Stepwise mutation of a minibinder against glutathione S-transferase

The target was a glutathione S-transferase from Alphaproteobacteria.

Target sequence: MARYRLHCVGASGNSFKVALFLNCAGIDWEPVGVDFAGGETRDAIWRHETNQMGEIPVLEVEGRYLSQSGAILLWLAETHGVFGPSSAEERFETARWLLFDNHKFTGNFAAHRVLQSMTPALLHTDVLAYMRARVQSAFSIVDEHLANRRFILGDRPTIVDFSLVGYLYYPVEETGFDLCTAFPAIDAWRARIAALAGWRPPYEMMPVGNSLPVVRSATATLRS

Starting binder sequence: GEEELEKLAEELEEAIKTLSFNEAADAIIALDEKSSKKSVKLAMVTTPALKEASEKYLAEGTEEAEKEVEEKKKKFSVLMLDALPDMIP

In silico complex, binder last:
């Protein structure tokens, strides 16, 4: 049994943030599949025993259950001495970017992906347009920031990069954004992250669990 | 206008060909079975109603049928937005 157990599903970009850290740091870990589509995270016993907030990822380590991907990344960086901030200024910037990621960057993109991957043609036109505008706004900020930087904090990868990329390796059929065309600096940056030793695609890294966006992705695979 | 009607027909035909209305309903029902929310009941009523209105519009092509499709799309969209927080993996 691995020291770290990550409760996740393959389609969870927030879980991918943590899995990516663990792999890039060379840490022994294993995925534990969650029946997300079947509502396991809403079950009262699961919430009591695993995460009161009813979300994944949850990192299980030495009988402790850590939740909220940004908090998990901070804990891992401190514990292992890698990919973390190296100054007081960087500690502040790390927190600032993690809060932005959760609120605006990943928060809007992950929500848009659900709408795009499930039922885009059945939605009222204004709903998808609204969500796309929110994604465009947040992604334009990061794309501009990366225009002259290799990584978010500078010239090395950190947990800020691992957080922001969480949903950026899923198929365009699921996300509805062709990042190469729409956000070229983000596209180049995610390729730099994917070149790190330990990087693997999210469905390969976390081949577990049951998730709703995977249903549409599986359908697209059968049609190709 | 006529352009809007033709665009709506194309969208509905594509939705019927490529997206299972039952798959969307099944996904919402599966998520809600343990939450005690009424979204399960709404999905079971709203998704078939949108499909039925879409098929009627494709057969008849009237402005009345178009308005019914738009009303059903609004109701379906509210359902999806209500369920959205619980659907993000």
């Amino acid at each position: 049994m691995a020291r770290y157990r990550l409760h996740c599903v393959g389609a969870s970009g927030n879980s991918f943030k943590v899995a990516l850290f663990l792999n890039c740091a060379g840490i022994d870990w294993e995925p534990v599949g969650v029946d997300f589509a079947g509502g396991e995270t809403r079950d009262a016993i699961w919430r009591h025993e695993t995460n009161q907030m009813g979300e994944i990822p949850v990192l299980e380590v030495e009988g402790r259950y850590l939740s909220q991907s940004g908090a998990i990344l901070l804990w891992l960086a401190e514990t292992h001495g890698v990919f973390g901030p190296s100054s007081a200024e960087e500690r502040f910037e790390t927190a600032r970017w993690l809060l932005f990621d959760n609120h605006k960057f990943t928060g809007n993109f992950a929500a848009h992906r659900v709408l795009q991957s499930m039922t885009p043609a059945l939605l009222h036109t204004d709903v998808l347009a609204y969500m796309r505008a929110r994604v465009q706004s947040a992604f334009s900020i990061v794309d501009e920031h990366l225009a002259n930087r290799r990584f978010i904090l500078g010239d090395r990868p950190t947990i800020v990069d691992f957080s922001l990329v969480g949903y950026l390796y899923y198929p365009v059929e699921e996300t509805g954004f062709d990042l190469c065309t729409a956000f070229p600096a983000i596209d180049a940056w995610r390729a730099r992250i994917a070149a790190l030793a330990g990087w693997r695609p999210p469905y390969e890294m976390m081949p577990v669990g049951n998730s709703l966006p995977v249903v549409r992705s599986a359908t697209a695979t059968l049609r190709s | 206008g006529e352009e809007e009607l033709e665009k709506l027909a194309e969208e509905l035909e594509e939705a019927i060909k490529t997206l299972s209305f039952n798959e969307a309903a099944d996904a919402i029902i599966a998520l809600d079975e343990k939450s005690s929310k009424k979204s399960v009941k709404l999905a079971m009523v709203t998704t078939p109603a949108l499909k039925e209105a879409s098929e009627k519009y494709l057969a008849e092509g009237t402005e009345e049928a178009e308005k019914e499709v738009e009303e059903k799309k609004k109701k379906f969209s509210v359902l999806m937005l209500d369920a959205l927080p619980d659907m993000i993996p």

All structures and effects reported here are computational predictions rather than measurements, and real binding may differ.

Step 1 changed the binder from F to V at position 21, S to E at 35 and M to T at 80, and scored below the starting design, which remained the baseline. Binder F21 had rested against target L122, and binder M80 against target M118 and L123. The variant could not be placed reliably, perhaps because shorter side chains covered this hydrophobic patch less well.

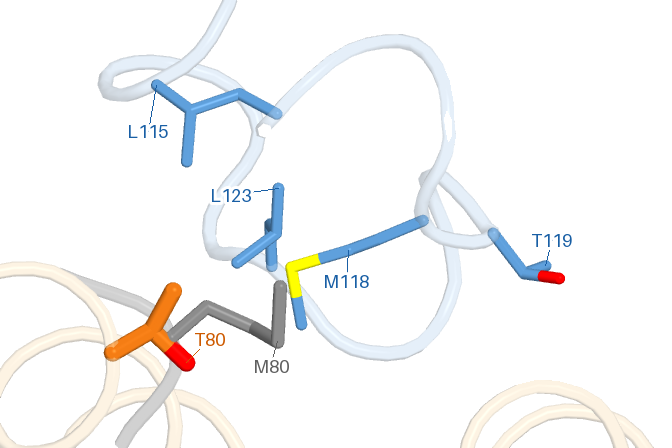
M to T at position 80 near target M118 and L123, with the old side chain gray, the new one orange and target residues blue. Throughout, dashed lines are the polar contacts of just the one model drawn; the text follows the consensus of the predictions, so the two can differ.

Step 2 introduced K to H at position 37, P to E at 48, S to F at 54 and D to M at 86. The modelled interface improved, and this became the baseline. In a shifted pose, binder F54 met target P120, L122 and L123, plausibly burying nonpolar surface that serine had not reached. Target R42 gained a hydrogen bond from binder H37 and packing from binder M86. Binder E48 made no stable contact, and binder F21 left target L122.

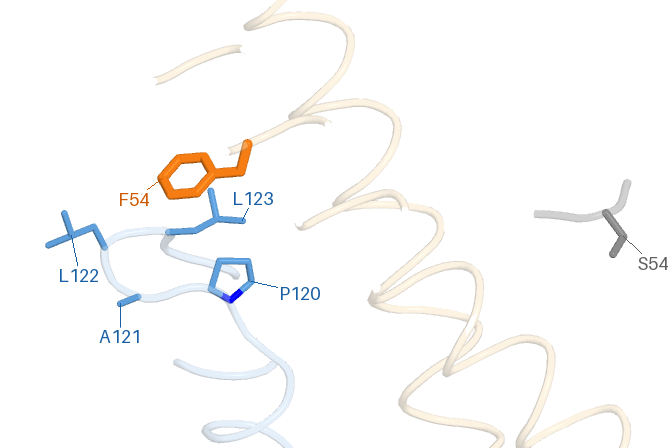
S to F at position 54 near target P120, L122 and L123, with the old binder overlaid on the new pose.

Step 3 combined I to M at position 29, L to F at 50, F to Y at 54 and P to V at 89, giving a far poorer predicted binder with no dependable pose. Binder L50 and F54 had covered target P120 and L123, while the binder's terminal P89 had nestled against target A11, S12 and F36. Disturbing either patch could have been responsible.

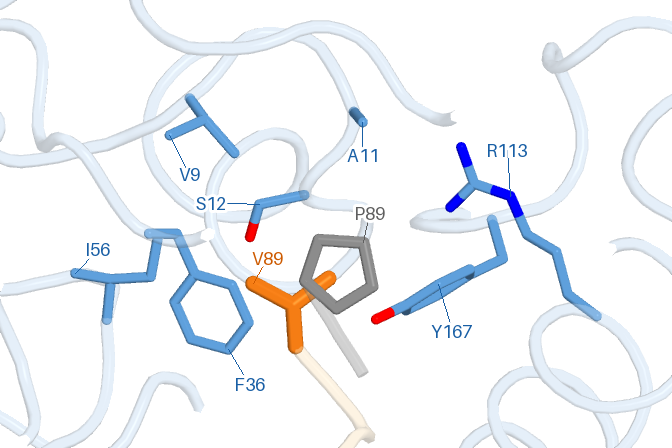
P to V at position 89 near target A11, S12, F36 and Y167.

In step 4, S to A at position 36, V to L at 45, K to E at 51 and E to D at 55 were together predicted to boost binding, and all were kept. The pose moved again: binder L45 reached target L222, binder E51 lay against target L122, and the backbone of binder A36 hydrogen-bonded to target R42. Binder H37 lost its hold on that arginine, but binder V40 gained packing with target F36 and a backbone hydrogen bond with target A37, which may have outweighed the loss.

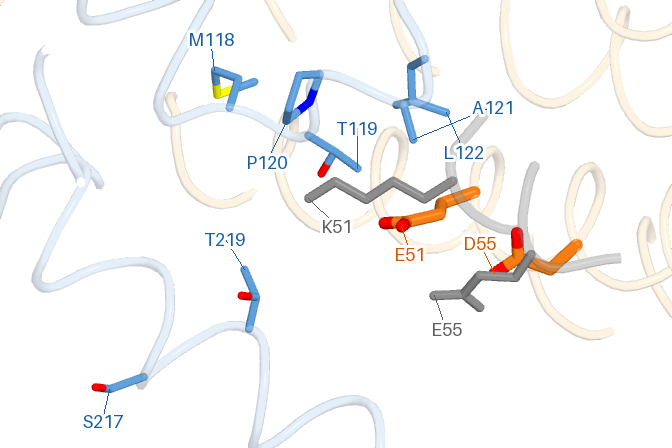
K to E at position 51 and E to D at 55 near target P120, L122 and T219.

Step 5 made L to A at position 45, L to Q at 50, E to S at 52 and M to E at 86. It scored far below the baseline, and no convincing complex emerged. The two binder leucines had contacted target L222 and L122, respectively, so shrinking one and making the other polar probably removed useful hydrophobic packing.

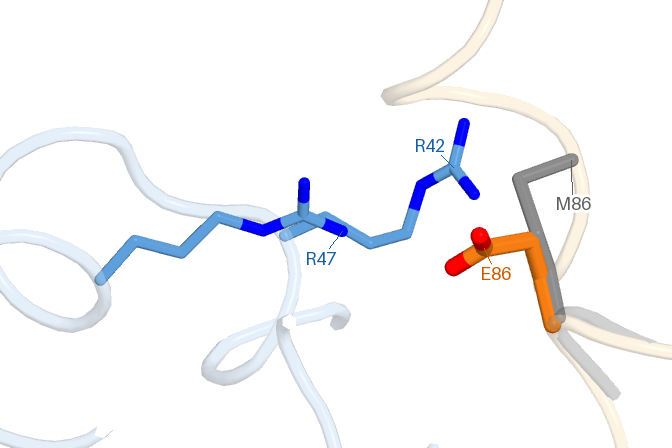
M to E at position 86 near target R42 and R47.

Step 6, with K to R at position 38, E to Q at 51, F to L at 54 and P to E at 89, was expected to yield a much weaker binder. Its placement was uncertain. Binder E51 and F54 had both touched target L122, and a flexible, charged glutamate may have been a poor substitute for the proline ring beside target A11 and F36.

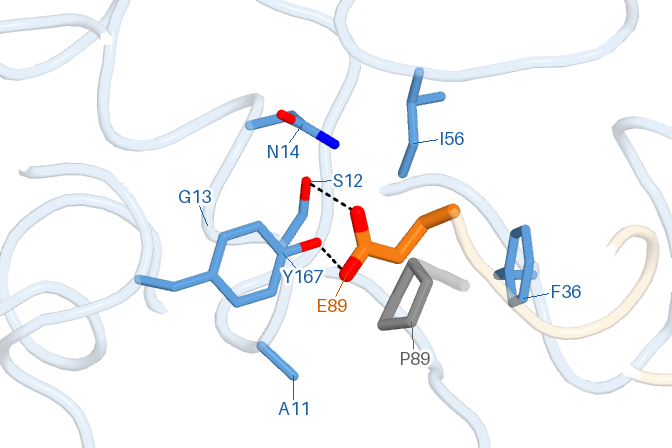
P to E at position 89 near target A11, S12, F36 and Y167.

With F to Y at position 54, F to L at 76, M to Y at 80 and L to R at 81 in step 7, the modelled interface deteriorated sharply, leaving no reliable pose. The original side chains had collectively covered target L115, L122, L123 and V127. Added hydroxyls and a charge, along with altered shapes, likely suited this aliphatic surface badly.

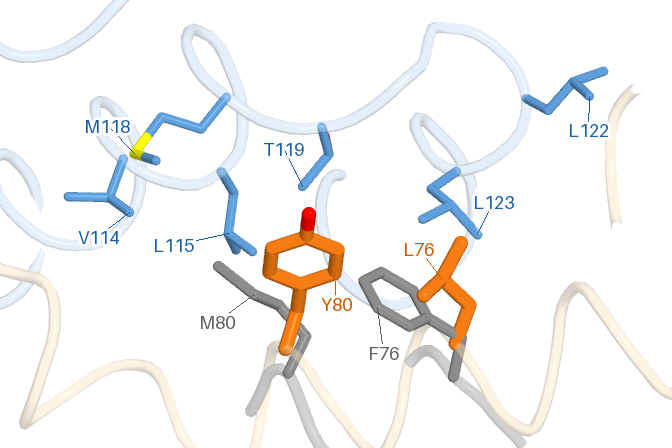
M to Y at position 80 and F to L at 76 near target L115, L122 and L123.

Step 8 brought V to Q at position 40, E to S at 48, E to K at 51 and L to F at 81, and was predicted to diminish binding greatly. The binder shifted, and its Q40 lacked valine's packing against target F36 and backbone bond to target A37. Binder S48 lost the hydrogen bond to target T219, and binder F81 only grazed target V127. New contacts from binder K51 to target P120 and V215 apparently did not compensate.

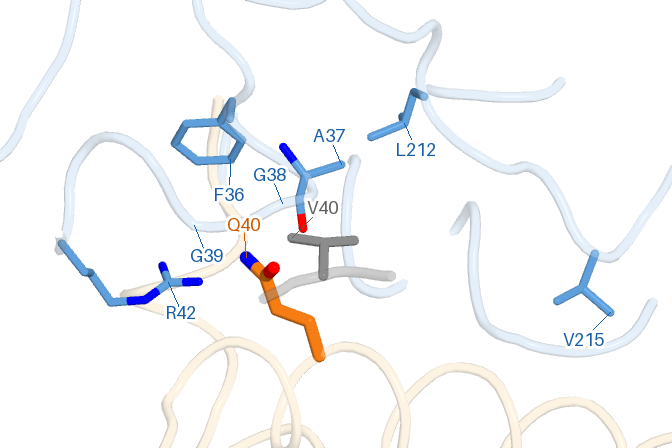
V to Q at position 40 near target F36, A37 and L212.

Step 9 comprised K to E at position 41, E to K at 51, K to R at 73 and M to A at 80, and gave a poorer predicted binder. In the altered pose, binder R73 hydrogen-bonded to the backbone of target H124, but binder position 41 lost its backbone bond to target A37. Alanine seemed too short to replace methionine against target L115 and L123.

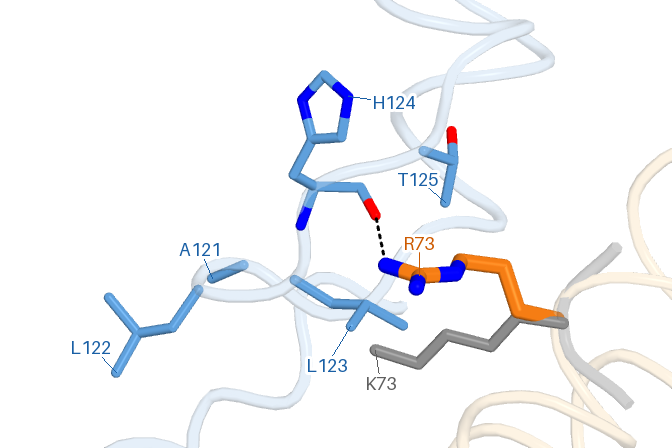
K to R at position 73 near target L122, H124 and T125.

Step 10 tested S to W at position 39, E to D at 51, K to N at 74 and M to P at 87. The variant scored far below the baseline and could not be positioned with confidence. Binder S39 had sat against target G38, where tryptophan may not have fitted. Proline removed the methionine that met target M118 and could also have distorted the end of the binder's fourth helix.

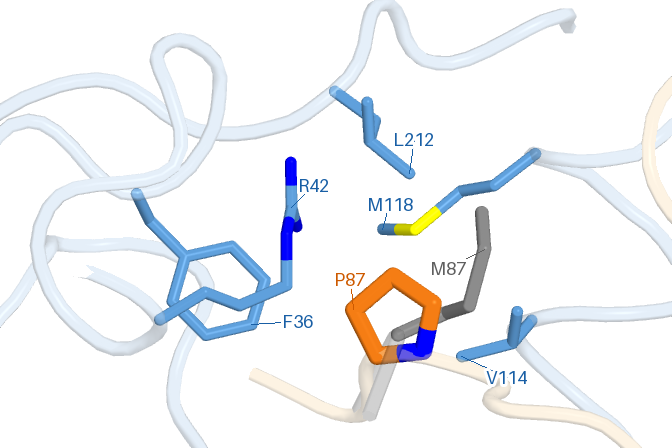
M to P at position 87 near target V114 and M118.

After L to F at position 45, E to D at 48, E to Q at 52 and K to F at 74 in step 11, the modelled interface deteriorated markedly. The pose changed, and the new phenylalanines retained neither of the earlier contacts with target L222 and H124. Binder D48 lost the hydrogen bond to target T219, possibly because aspartate is one carbon shorter than glutamate.

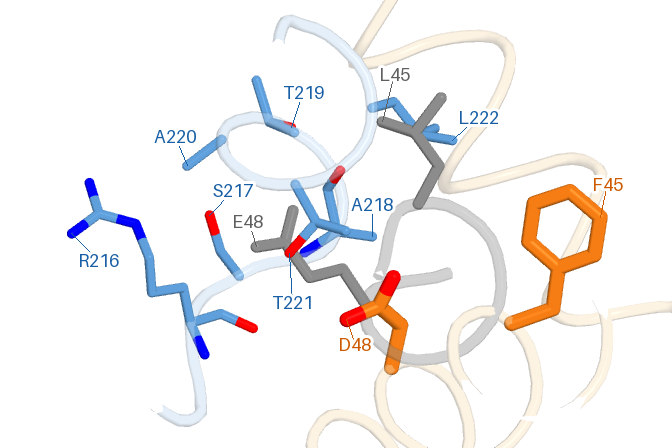
E to D at position 48 and L to F at 45 near target S217, T219 and L222.

Step 12 substituted M to N at position 44, E to W at 48, F to Q at 54 and K to L at 74. The result was expected to be a much weaker binder and had no trustworthy pose. Losing the glutamate that bonded to target T219 and the ring that covered target L122 may both have contributed.

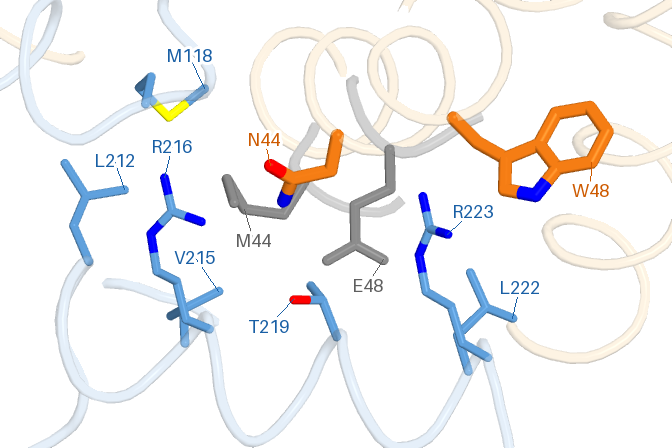
M to N at position 44 and E to W at 48, overlaid on the earlier pose near target M118, R216 and T219.

In step 13, T to Y at position 47, E to W at 51, L to Y at 84 and I to V at 88 produced a far poorer predicted binder. Binder W51 made new contacts, including a hydrogen bond to the backbone of target M118. However, binder Y84 lacked leucine's contacts with target V114 and L115, and binder V40 left target F36. The bulky aromatics may have forced the accompanying change in pose.

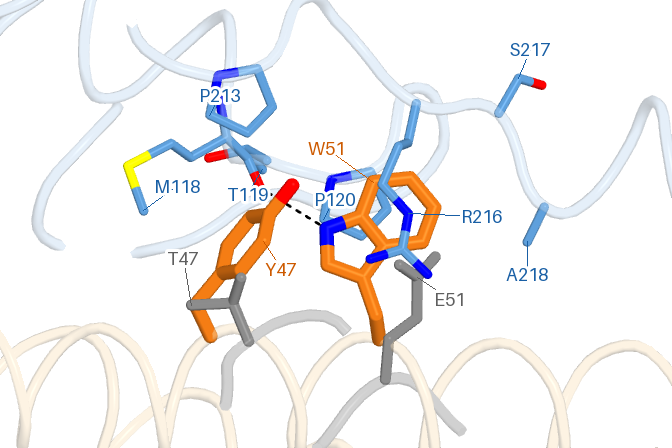
E to W at position 51 and T to Y at 47 near target M118, P120 and R216.

Step 14 joined A to G at position 36, K to L at 38, L to F at 45 and L to M at 50, and scored far below the baseline. The mutated positions kept their main contacts, although binder F76 lost target L123 and binder M80 lost target L115. With other contacts gained, these changes did not readily explain so large a drop.

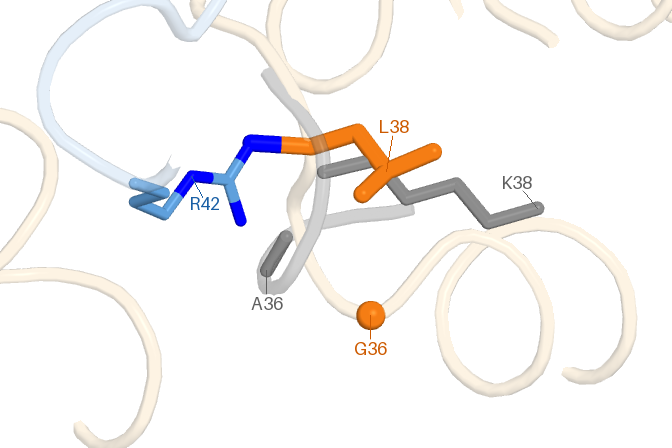
K to L at position 38 and A to G at 36 near target R42.

The mutations of step 15, A to L at position 36, K to R at 38, L to S at 45 and F to E at 54, were predicted to diminish binding severely. No clear binding mode remained. Serine and glutamate replaced hydrophobic partners of target L222 and L122, and burying a carboxylate against leucine would probably have been costly.

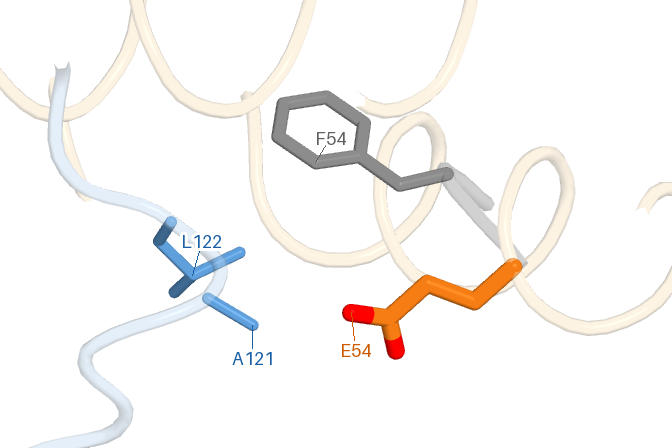
F to E at position 54, overlaid on the earlier pose near target A121 and L122.

Step 16 carried L to F at position 45, L to Q at 84 and M to I at 86. The modelled interface deteriorated greatly, and the binder's position became uncertain. Binder L84 had fitted against target A111, V114 and L115, a nonpolar site unlikely to satisfy an amide. Phenylalanine at binder position 45 had also featured in steps 11 and 14, though never alone.

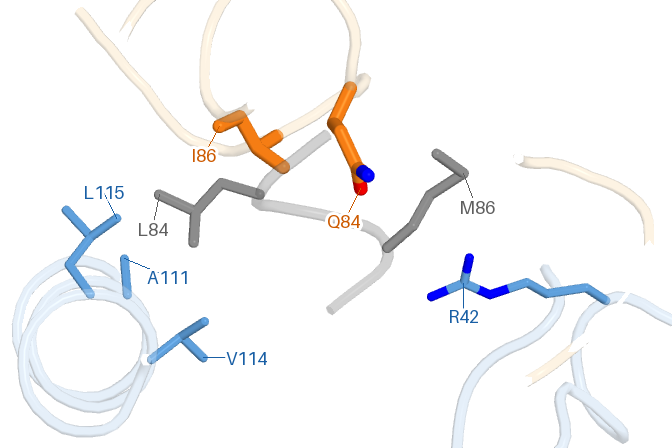
L to Q at position 84 and M to I at 86, overlaid on the earlier pose near target R42, A111, V114 and L115.

Step 17 applied A to I at position 15, D to F at 32 and Y to K at 57. This design was expected to be a stronger binder and became the baseline. None of these positions made stable contact with the target before or after. Binder E51 gained packing against target A121, but the contacts otherwise left the improvement unexplained.

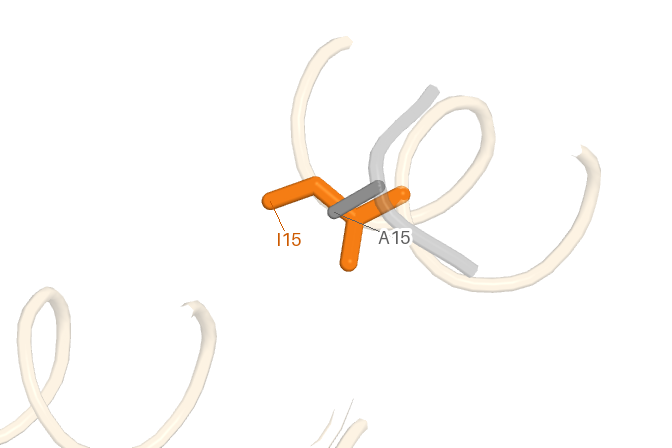
A to I at position 15, with no target residue near enough to be drawn.

Step 18 introduced S to N at position 39, E to K at 48, L to F at 50 and I to K at 88, and scored far below the new baseline. Binder E48 had hydrogen-bonded to target S217 and touched target A218, whereas lysine did neither. Binder K88 stayed against target A110, A111 and V114, but presumably paid a penalty for bringing charge to that nonpolar patch.

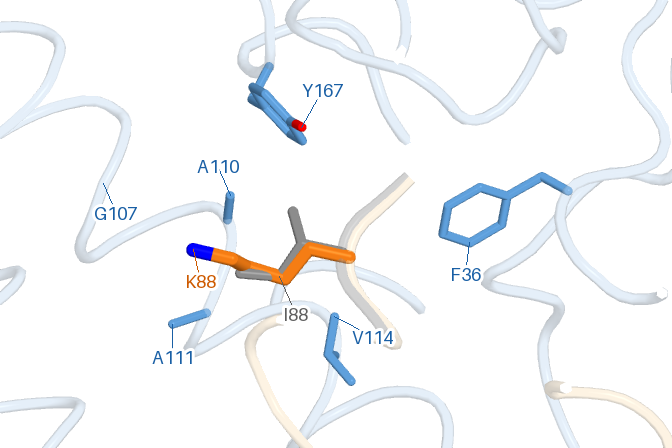
I to K at position 88 near target A110, A111 and V114.

The best design came from step 17, carried the mutations of steps 2, 4 and 17, and scored far above the start, with a confidently predicted interface.

Final binder sequence: GEEELEKLAEELEEIIKTLSFNEAADAIIALFEKSAHKSVKLAMLTTEALEEAFDKKLAEGTEEAEKEVEEKKKKFSVLMLDALPMMIP

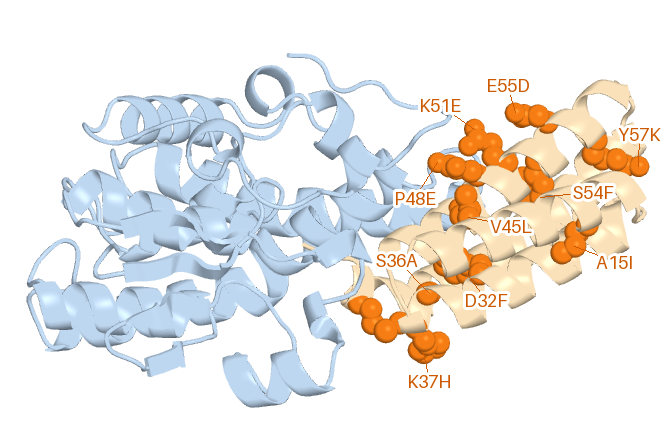
The final complex, with the target pale blue, the binder pale orange and side chains that differ from the start as orange spheres.

Because mutations always came in groups, preferences at single positions remained inferences. The predictions favored a hydrophobic face on the binder's fourth helix and tail, where F76, M80, L81, L84, M87 and I88 covered the target's nonpolar residues between A110 and V127. They also favored binder L50 and F54 against target L122, a compact valine at binder position 40 against target F36, and a terminal proline whose backbone bonded to target Y167.

Polar contacts surrounded this core. Binder E48 bonded to target S217, binder E51 formed a salt bridge with target R216, and binder S77 bonded to the backbone of target H124. The binder's backbone engaged target A37 through positions 40 and 41, and target R42 through positions 36 and 86. The predictions disfavored designs that put polar or charged groups on the hydrophobic face, shortened binder M80, or replaced binder L45, E48, E51 or P89, and larger aromatics were no dependable substitute for side chains that already fitted.